# An antibody against the acidic face of a MafI immunity protein

How do you grip a surface that is both oily and charged? The site on our target, a MafI family immunity protein from Gammaproteobacteria, is mostly helical and sets aromatic and aliphatic side chains right beside carboxylates. A binder has to cover the first kind without stranding the second away from water.

Here is the target: MNSDDLRRELALSKFFNGDSSLNDAVQGLSQDEKKMCIESAFEQEAIRLGIEVWELTLTLISESPEELKCLTMEFHREVAEMVEMDWNDYCHLNGIND

And here is our starting antibody Fv: VH: EVQLVESGGGLVQPGGSLRLSCAASGFTISSHNMSWVRQAPGKGLEWVSVITRSGRIQYADSVKGRFTISRHNSKNTLYLQMNSLRAEDTAVYYCARYRAGAPVWGQGTTVTVSS VL: DIVMTQSPSFLSASVGDRVTITCRASQGFLNTLAWYQQKPGKAPKLLIYAASRLQSGVPSRFSGSGSGTEFTLTISSLQPEDFATYYCQQAFSNFRWTFGQGTKLEIK

Structure prediction before any mutation:
């Protein structure tokens, strides 16, 4: 499991532990059904907040605003590499001040 | 010229194995993100796997645990090792260099998984 | 996982028509959406990247727009050589790619 998978798992754990209604909703479900329910609720929370799932993930795992800023920039650099876009073009396209 | 040529496709029985190759020319594969994309007969495109230039690897859920992407930098060749093949793996397999504004695709190699 | 749904799945139109194909994502993911054209027996060809940027050598009758979860490909005046299947494609979290199911365009 890569570091992005580990970050996602940590965020889901924090999200689940902080939501009593979600805890009640998964009572009696199989382990697989519970995972699907938690993942669906996590995605709906990102939609409700008007952010993307990766943003919610980094927000939940970050321990400070400074760490969130650092992780966010690291994520953008990884996406720019993934699509092989020039960093300055990527920043301009996505409204990033680096 | 920038070119990708796939090879190694063929007929194989379910549960069998096959290794696809993608020879690159005109560029160095280790400097780019490289992907496999497949297309079942009469169906749409399905992304299979990526290896990034930094060595990060990802797989589609449908092949994870059965397929292995790799590259050999001195041979400038990308590979896809396919194990535990199933009928639904039957497809044309394309090798692709993804790049915003400058992608390169091979012509594809056909894999048929049939009894 | 992000699901990309194209509409329509099938389209028949005449030369000179304006054609619009829509791609909807189940979640938004940055400006990474691409549009591909594929003709029978050929590898896909990139038309549009970053949602709206035209690939070099692609005719200006092709354009892309949209952001977030809804994107469109427009052909302003359909030509006989535009008979093809069109795919949208987007990367999403965990660095996986997803293609839409395709839109087959036939010319009358």
């Amino acid at each position: 499991m890569n570091s992005d998978d580990l970050r996602r798992e940590l965020a889901l754990s924090k999200f689940f532990n902080g939501d009593s209604s979600l805890n009640d909703a998964v009572q009696g479900l199989s382990q697989d059904e519970k995972k699907m329910c938690i993942e669906s609720a996590f995605e709906q929370e990102a939609i409700r907040l008007g952010i993307e799932v990766w943003e919610l993930t980094l927000t939940l795992i970050s321990e400070s605003p400074e760490e969130l800023k650092c992780l966010t920039m690291e994520f953008h650099r990884e996406v720019a590499e993934m699509v092989e876009m020039d960093w300055n073009d990527y920043c301009h396209l996505n409204g990033i001040n680096d | 010229e920038v070119q990708l040529v796939e090879s190694g496709g063929g007929l194989v029985q379910p549960g069998g194995s096959l290794r696809l190759s993608c020879a690159a020319s005109g560029f160095t594969i280790s400097s780019h993100n490289m992907s496999w994309v497949r297309q079942a007969p009469g169906k749409g495109l399905e992304w299979v796997s990526v290896i990034t230039r930094s060595g990060r690897i990802q797989y589609a859920d449908s092949v994870k645990g059965r397929f292995t992407i790799s590259r050999h930098n001195s041979k400038n060749t990308l590979y896809l090792q396919m194990n535990s093949l199933r009928a639904e793996d039957t497809a044309v397999y394309y090798c692709a260099r993804y790049r915003a504004g400058a992608p390169v695709w091979g012509q594809g190699t056909t894999v048929t998984v049939s009894s | 996982d992000i699901v990309m749904t194209q509409s329509p799945s099938f389209l028949s139109a005449s030369v000179g028509d304006r054609v619009t194909i829509t791609c909807r994502a189940s979640q938004g993911f940055l400006n990474t959406l691409a549009w591909y054209q594929q003709k029978p027996g050929k590898a896909p060809k990139l038309l549009i990247y970053a949602a709206s940027r035209l690939q070099s050598g692609v005719p200006s009758r092709f354009s892309g727009s949209g952001s977030g979860t809804e994107f469109t490909l427009t052909i302003s005046s359909l030509q006989p050589e535009d008979f093809a299947t069109y795919y949208c494609q987007q990367a999403f979290s965990n660095f996986r790619w997803t293609f839409g199911q395709g839109t087959k365009l036939e010319i009358k």

Numbering runs sequentially along each chain, and I call the antibody's residues heavy or light. Everything I say about binding is inferred from predicted structures, with nothing measured. Each step mutates the baseline, the best design so far.

## The heavy chain and the edges of the site

We begin with Q to N at heavy position 58, in CDR-H2. In silico, affinity declines relative to the starting design. The glutamine only grazes target N2, yet with the shorter amide the complex cannot be placed reliably. So faint a contact does not explain the loss, and we keep glutamine.

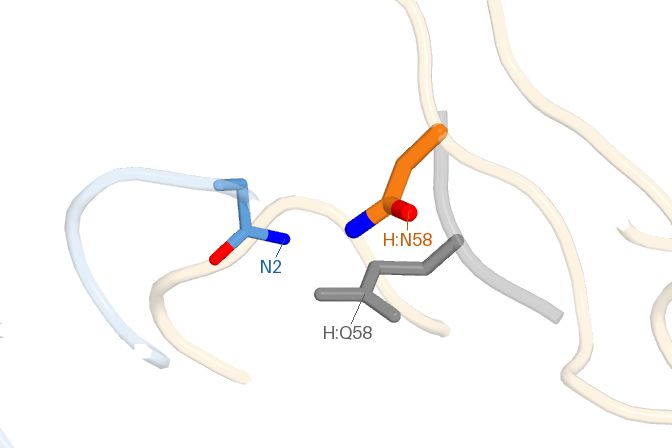
Heavy Q to N at position 58 near target N2, with the old side chain gray, the new one orange and target residues blue. In every panel, a dashed line is a polar contact in that particular model; a bond that most other predictions lack is treated as absent in the text.

With Y to F at heavy position 98 in place, the binder is predicted to outperform the baseline. In CDR-H3, the tyrosine rests against target V83, while phenylalanine only brushes it. Shedding a hydroxyl may suit these nonpolar surroundings, but the contacts show no gain. Heavy F98 joins the baseline.

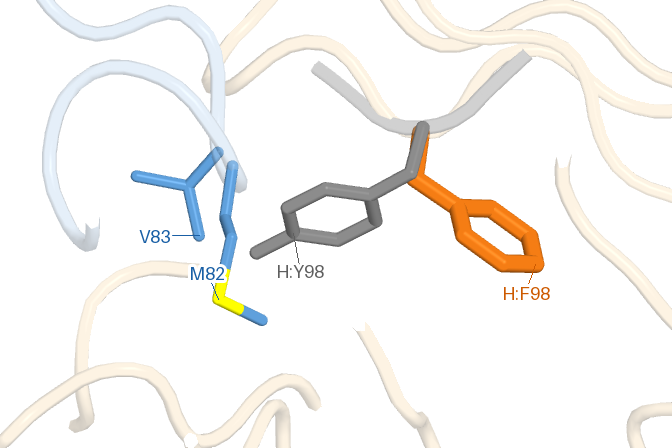
Heavy Y to F at position 98, beside target M82 and V83.

Next comes G to K at light position 28, in CDR-L1. The computed outcome is essentially no change. Glycine skims target E52 and W54, and lysine lies against E52 without forming a salt bridge. Light F29 and L30 each trade one contact for another, so gains and losses may cancel. Glycine stays.

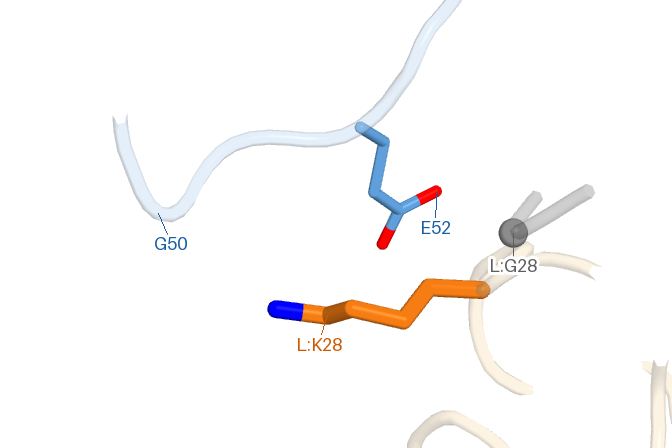
Light G to K at position 28, with target G50 and E52.

F to L at heavy position 98, with R to N at light position 53: a worse binder, by prediction. Leucine loses the ring's slight touch on target V83, and asparagine gives up the CDR-L2 salt bridge to target D89. Heavy A100 also leaves target M85. We cannot divide the blame, and we keep neither mutation.

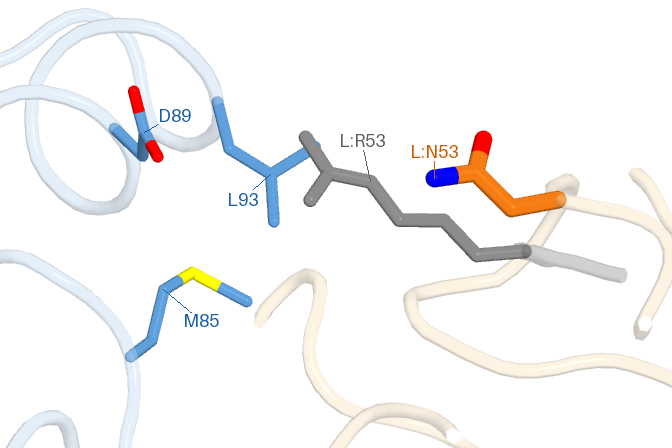
Light R to N at position 53, with target M85, D89 and L93.

The likely effect of R to M at heavy position 53, with N to G at light position 94, is that predicted binding gets neither stronger nor weaker. In CDR-H2, a salt bridge to target E81 gives way to packing on target E84. In CDR-L3, glycine loses the asparagine's contact with target N2 but keeps the backbone hydrogen bond to target D4, which needs no side chain. The baseline stands.

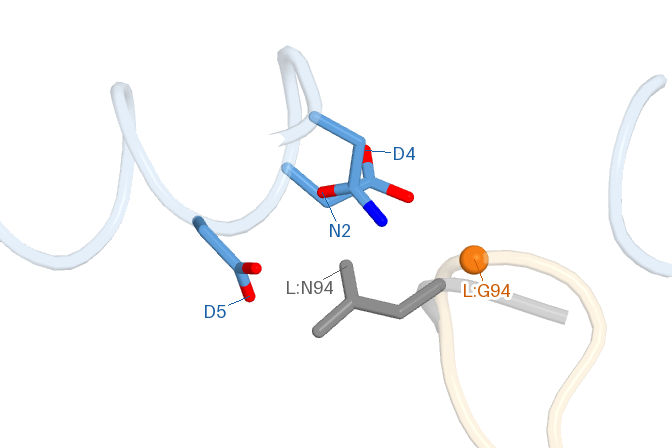
Light N to G at position 94, with target N2, D4 and D5.

The model suggests that R to L at heavy position 53, with F back to Y at heavy position 98, leaves affinity far lower than before. No dependable pose emerges. Leucine cannot form the arginine's salt bridge to target E81, and tyrosine undoes our earlier gain, though neither fact clearly explains so large a drop. We discard both.

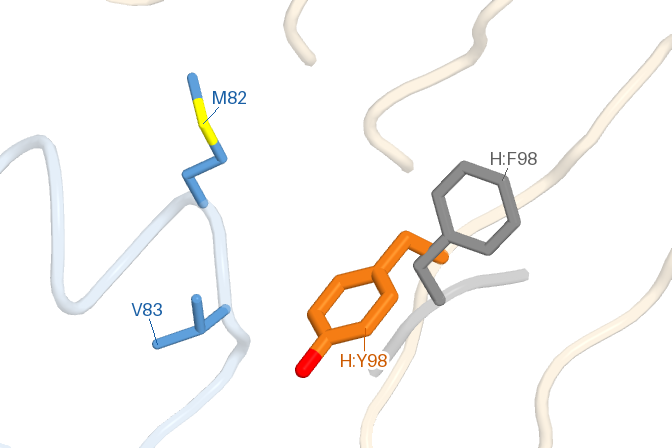
Heavy F to Y at position 98, beside target M82 and V83.

Now take R to M at heavy position 53 alone. In silico, affinity is on par with the baseline. Methionine again exchanges the bridge to target E81 for packing on target E84, so that bridge looks replaceable. By comparison with the earlier pair, glycine at light position 94 seems roughly neutral too. We keep the arginine.

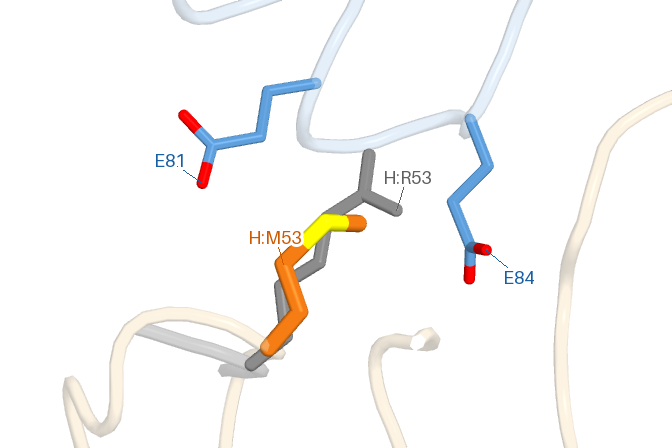
Heavy R to M at position 53, with target E81 and E84.

## The light loops and the helical face

With N to G at light position 94 and F to W at light position 95, the binder is predicted to outperform the baseline. Phenylalanine lies on target E78 and M82. The larger indole keeps both, extends to target E81 and hydrogen-bonds to E78. The glycine backbone now bonds to target N2 as well as D4, light Q27 meets target V53, and light R96 pairs with target D5. Since glycine looked neutral before, I suspect tryptophan, although it is never tested alone. Both mutations go forward.

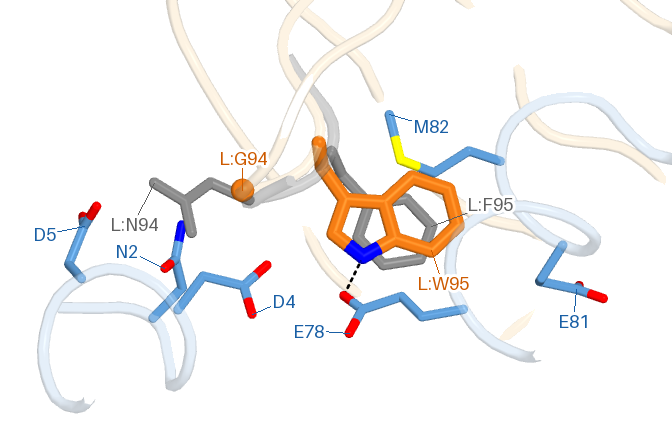
Light F to W at position 95 and N to G at position 94, with target N2, D4, D5, E78, E81 and M82.

Our next mutations are F to G at heavy position 98 and F to Y at light position 92. The computed outcome is a steep decline, with no trustworthy pose. The original rings only graze target V83 and M82, respectively, so lost contacts explain little. Perhaps these residues support their own loops. Both phenylalanines stay.

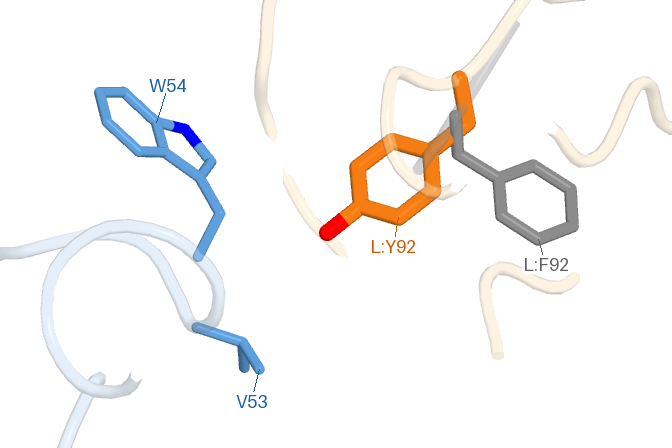
Light F to Y at position 92, with target V53 and W54.

F to Q at light position 29, with T to V at light position 32: a worse binder in the model. The phenylalanine covers target F75 and V79, whereas glutamine finds no lasting partner. Valine keeps the threonine's contact with target V83 and adds V79 and Y90, and neighbouring residues gain contacts too. Plausibly, none of that repays the loss of a ring from a hydrophobic patch. Neither mutation is kept.

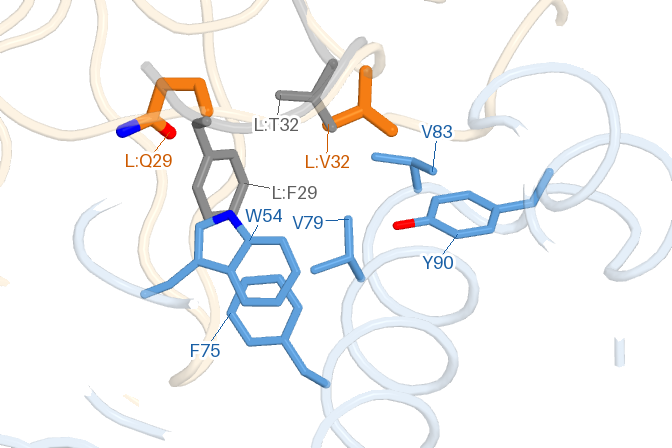
Light T to V at position 32 and F to Q at position 29, with target W54, F75, V79, V83 and Y90.

The likely effect of L to D at light position 30, with G to H at light position 94, is that predicted binding gets much weaker. Leucine nestles among target W54, F75, H76 and V79, and aspartate abandons them for packing and a hydrogen bond with target Y90. Histidine touches target D4 but loses the glycine's backbone bonds, and light R96 releases target D5. A carboxylate seems ill suited to that oily patch, though either mutation could be costly. The baseline holds.

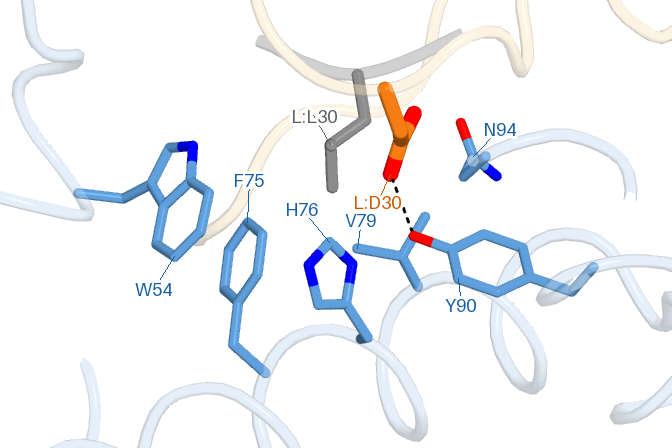
Light L to D at position 30, with target W54, F75, H76, V79, Y90 and N94.

The model suggests that R to M at light position 53, with W to R at light position 95, leaves affinity far lower than before. Methionine loses the salt bridge to target D89. You might expect the new arginine to pair with target E78 or E81, but of the tryptophan's partners it retains only M82. Light F29 also lifts off target F75 and V79. Charge may be a poor substitute for a broad ring here, and we leave both behind.

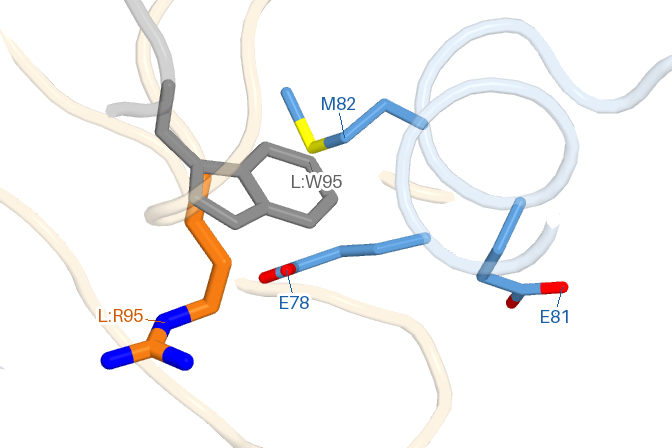
Light W to R at position 95, with target E78, E81 and M82.

Now we pair N to D at heavy position 33 with W to I at light position 95. In silico, affinity falls far below the baseline, and the pose is unresolved. In CDR-H1, the asparagine hydrogen-bonds to the backbone of target E81 and M82. Aspartate cannot donate such bonds and brings negative charge near target E84, while isoleucine lacks the indole's reach. Either could be responsible, and both are dropped.

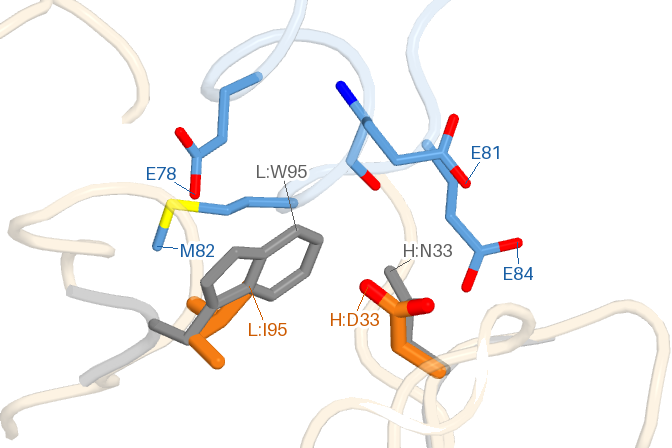
Heavy N to D at position 33 and light W to I at position 95, laid onto the earlier pose with target E78, E81, M82 and E84.

## The second loops and the light chain's contact surface

With R to N at heavy position 56 and R to E at light position 53, the binder is predicted to roughly match the baseline. The respective salt bridges to target E78 and D89 both disappear. The glutamate settles against target L93, light Y49 meets target M85, and light S93 picks up target D4 and F75. Those bridges appear dispensable, at least when other contacts form. We keep the baseline.

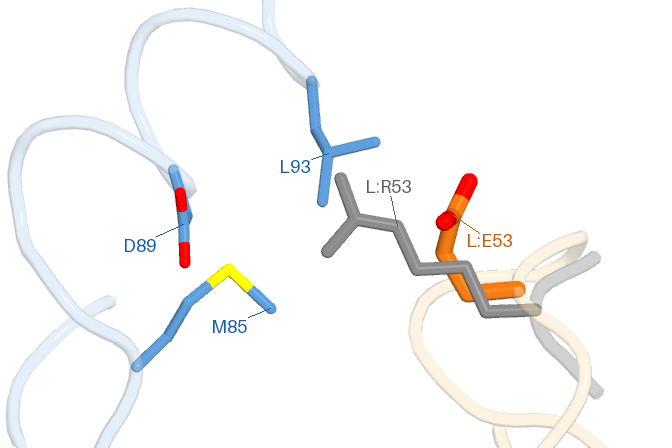
Light R to E at position 53, with target M85, D89 and L93.

We turn to R to N at heavy position 99 and A to R at light position 50. The computed outcome is a large decline, without a credible pose. The heavy arginine had lain against target E84, and the alanine just reached target M85 and L93. Shortening the first may remove useful packing, and enlarging the second may crowd the interface. Neither goes forward.

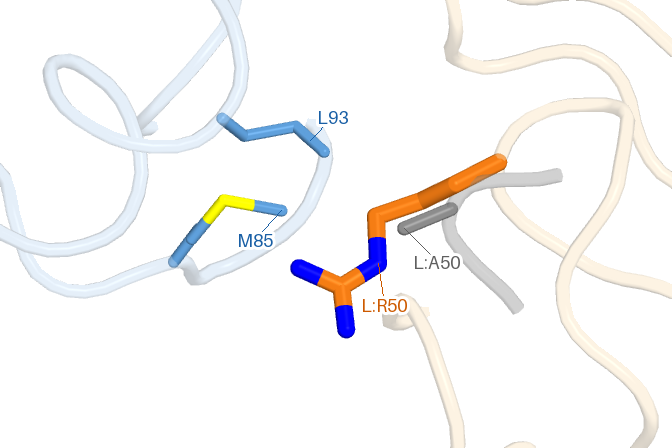
Light A to R at position 50, with target M85 and L93.

R to P at heavy position 56, with G to L at light position 94: a better binder, by prediction. Proline gives up the bridge to target E78 and makes no steady contact. Leucine preserves the backbone bonds to target N2 and D4 while packing against D4, F75, E78, V79 and M82. Light W95 lets go of E78 and reaches N2, heavy N33 loses its bond to M82, and heavy R53 gains a bridge to target E84. I infer that leucine fills space glycine left empty, though proline could help by stiffening its loop. Both enter the baseline.

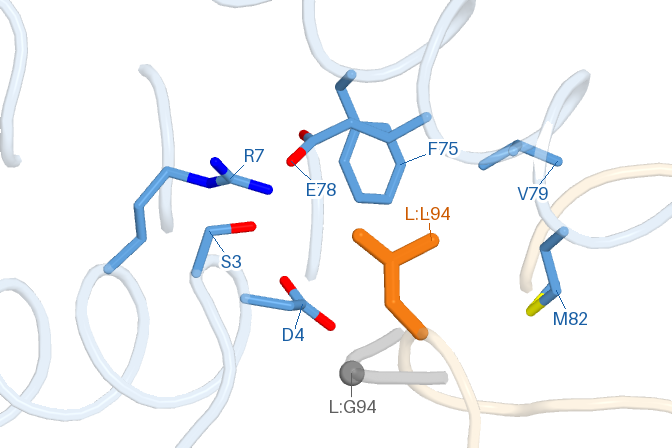
Light G to L at position 94, with target S3, D4, R7, F75, E78, V79 and M82.

The likely effect of G to Y at light position 28, with L to M at light position 94, is that predicted binding gets much weaker. Tyrosine leans on target E52, which glycine only skimmed. Methionine touches the same residues as leucine but loses the backbone bond to target D4. Light Q27 and L30 also lose target V53 and H76, respectively. Leucine's branched shape may fit better, or tyrosine may displace CDR-L1. We keep neither.

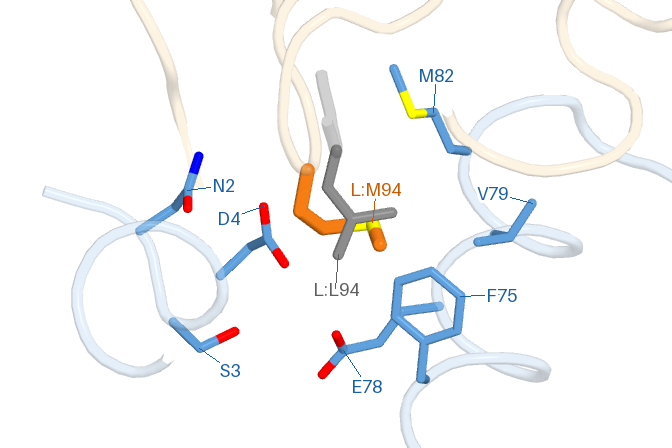
Light L to M at position 94, with target N2, S3, D4, F75, E78, V79 and M82.

## What this target wants

The best design carries heavy P56 and F98 with light L94 and W95. It has a confidently modelled interface and is predicted to bind far better than the start.

Here is its sequence: VH: EVQLVESGGGLVQPGGSLRLSCAASGFTISSHNMSWVRQAPGKGLEWVSVITRSGPIQYADSVKGRFTISRHNSKNTLYLQMNSLRAEDTAVYYCARFRAGAPVWGQGTTVTVSS VL: DIVMTQSPSFLSASVGDRVTITCRASQGFLNTLAWYQQKPGKAPKLLIYAASRLQSGVPSRFSGSGSGTEFTLTISSLQPEDFATYYCQQAFSLWRWTFGQGTKLEIK

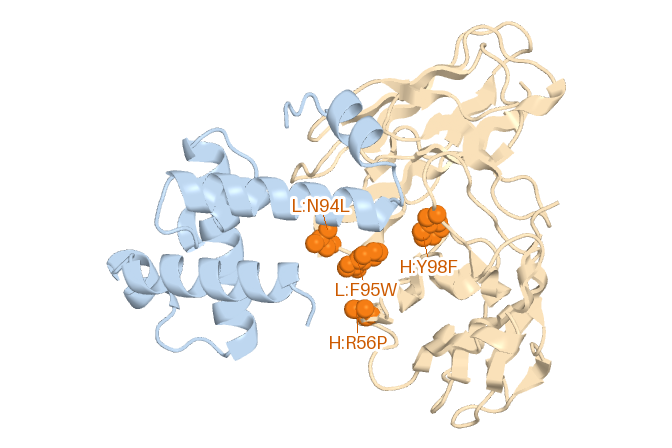
The whole final complex, with the target pale blue, the binder pale orange and side chains that differ from the start as orange spheres.

The predictions favor close hydrophobic cover of target W54, F75, V79, M82 and V83. That means a ring at light 29, leucines at light 30 and 94, and broad indoles at light 95 and 97. At heavy 98 they prefer phenylalanine to tyrosine, despite its scant contact.

Around that core, they favor retaining the polar anchors. Heavy H32, N33 and R99 gather around target E84, with N33 supplying a neutral hydrogen-bond donor. Heavy A100 bonds backbone to backbone with target V83, the light L94 backbone holds target N2 and D4, and light R96 pairs with target D5. The salt bridges from heavy 53, heavy 56 and light 53 look more negotiable.

The predictions argue against polar or charged replacements at light 29, 30 and 95, an acid at heavy 33, bulk at light 50 and a shorter amide at heavy 58. Most of these warnings come from paired mutations, so they remain inferences. On this acidic surface, the models appear to reward a close fit more than added positive charge.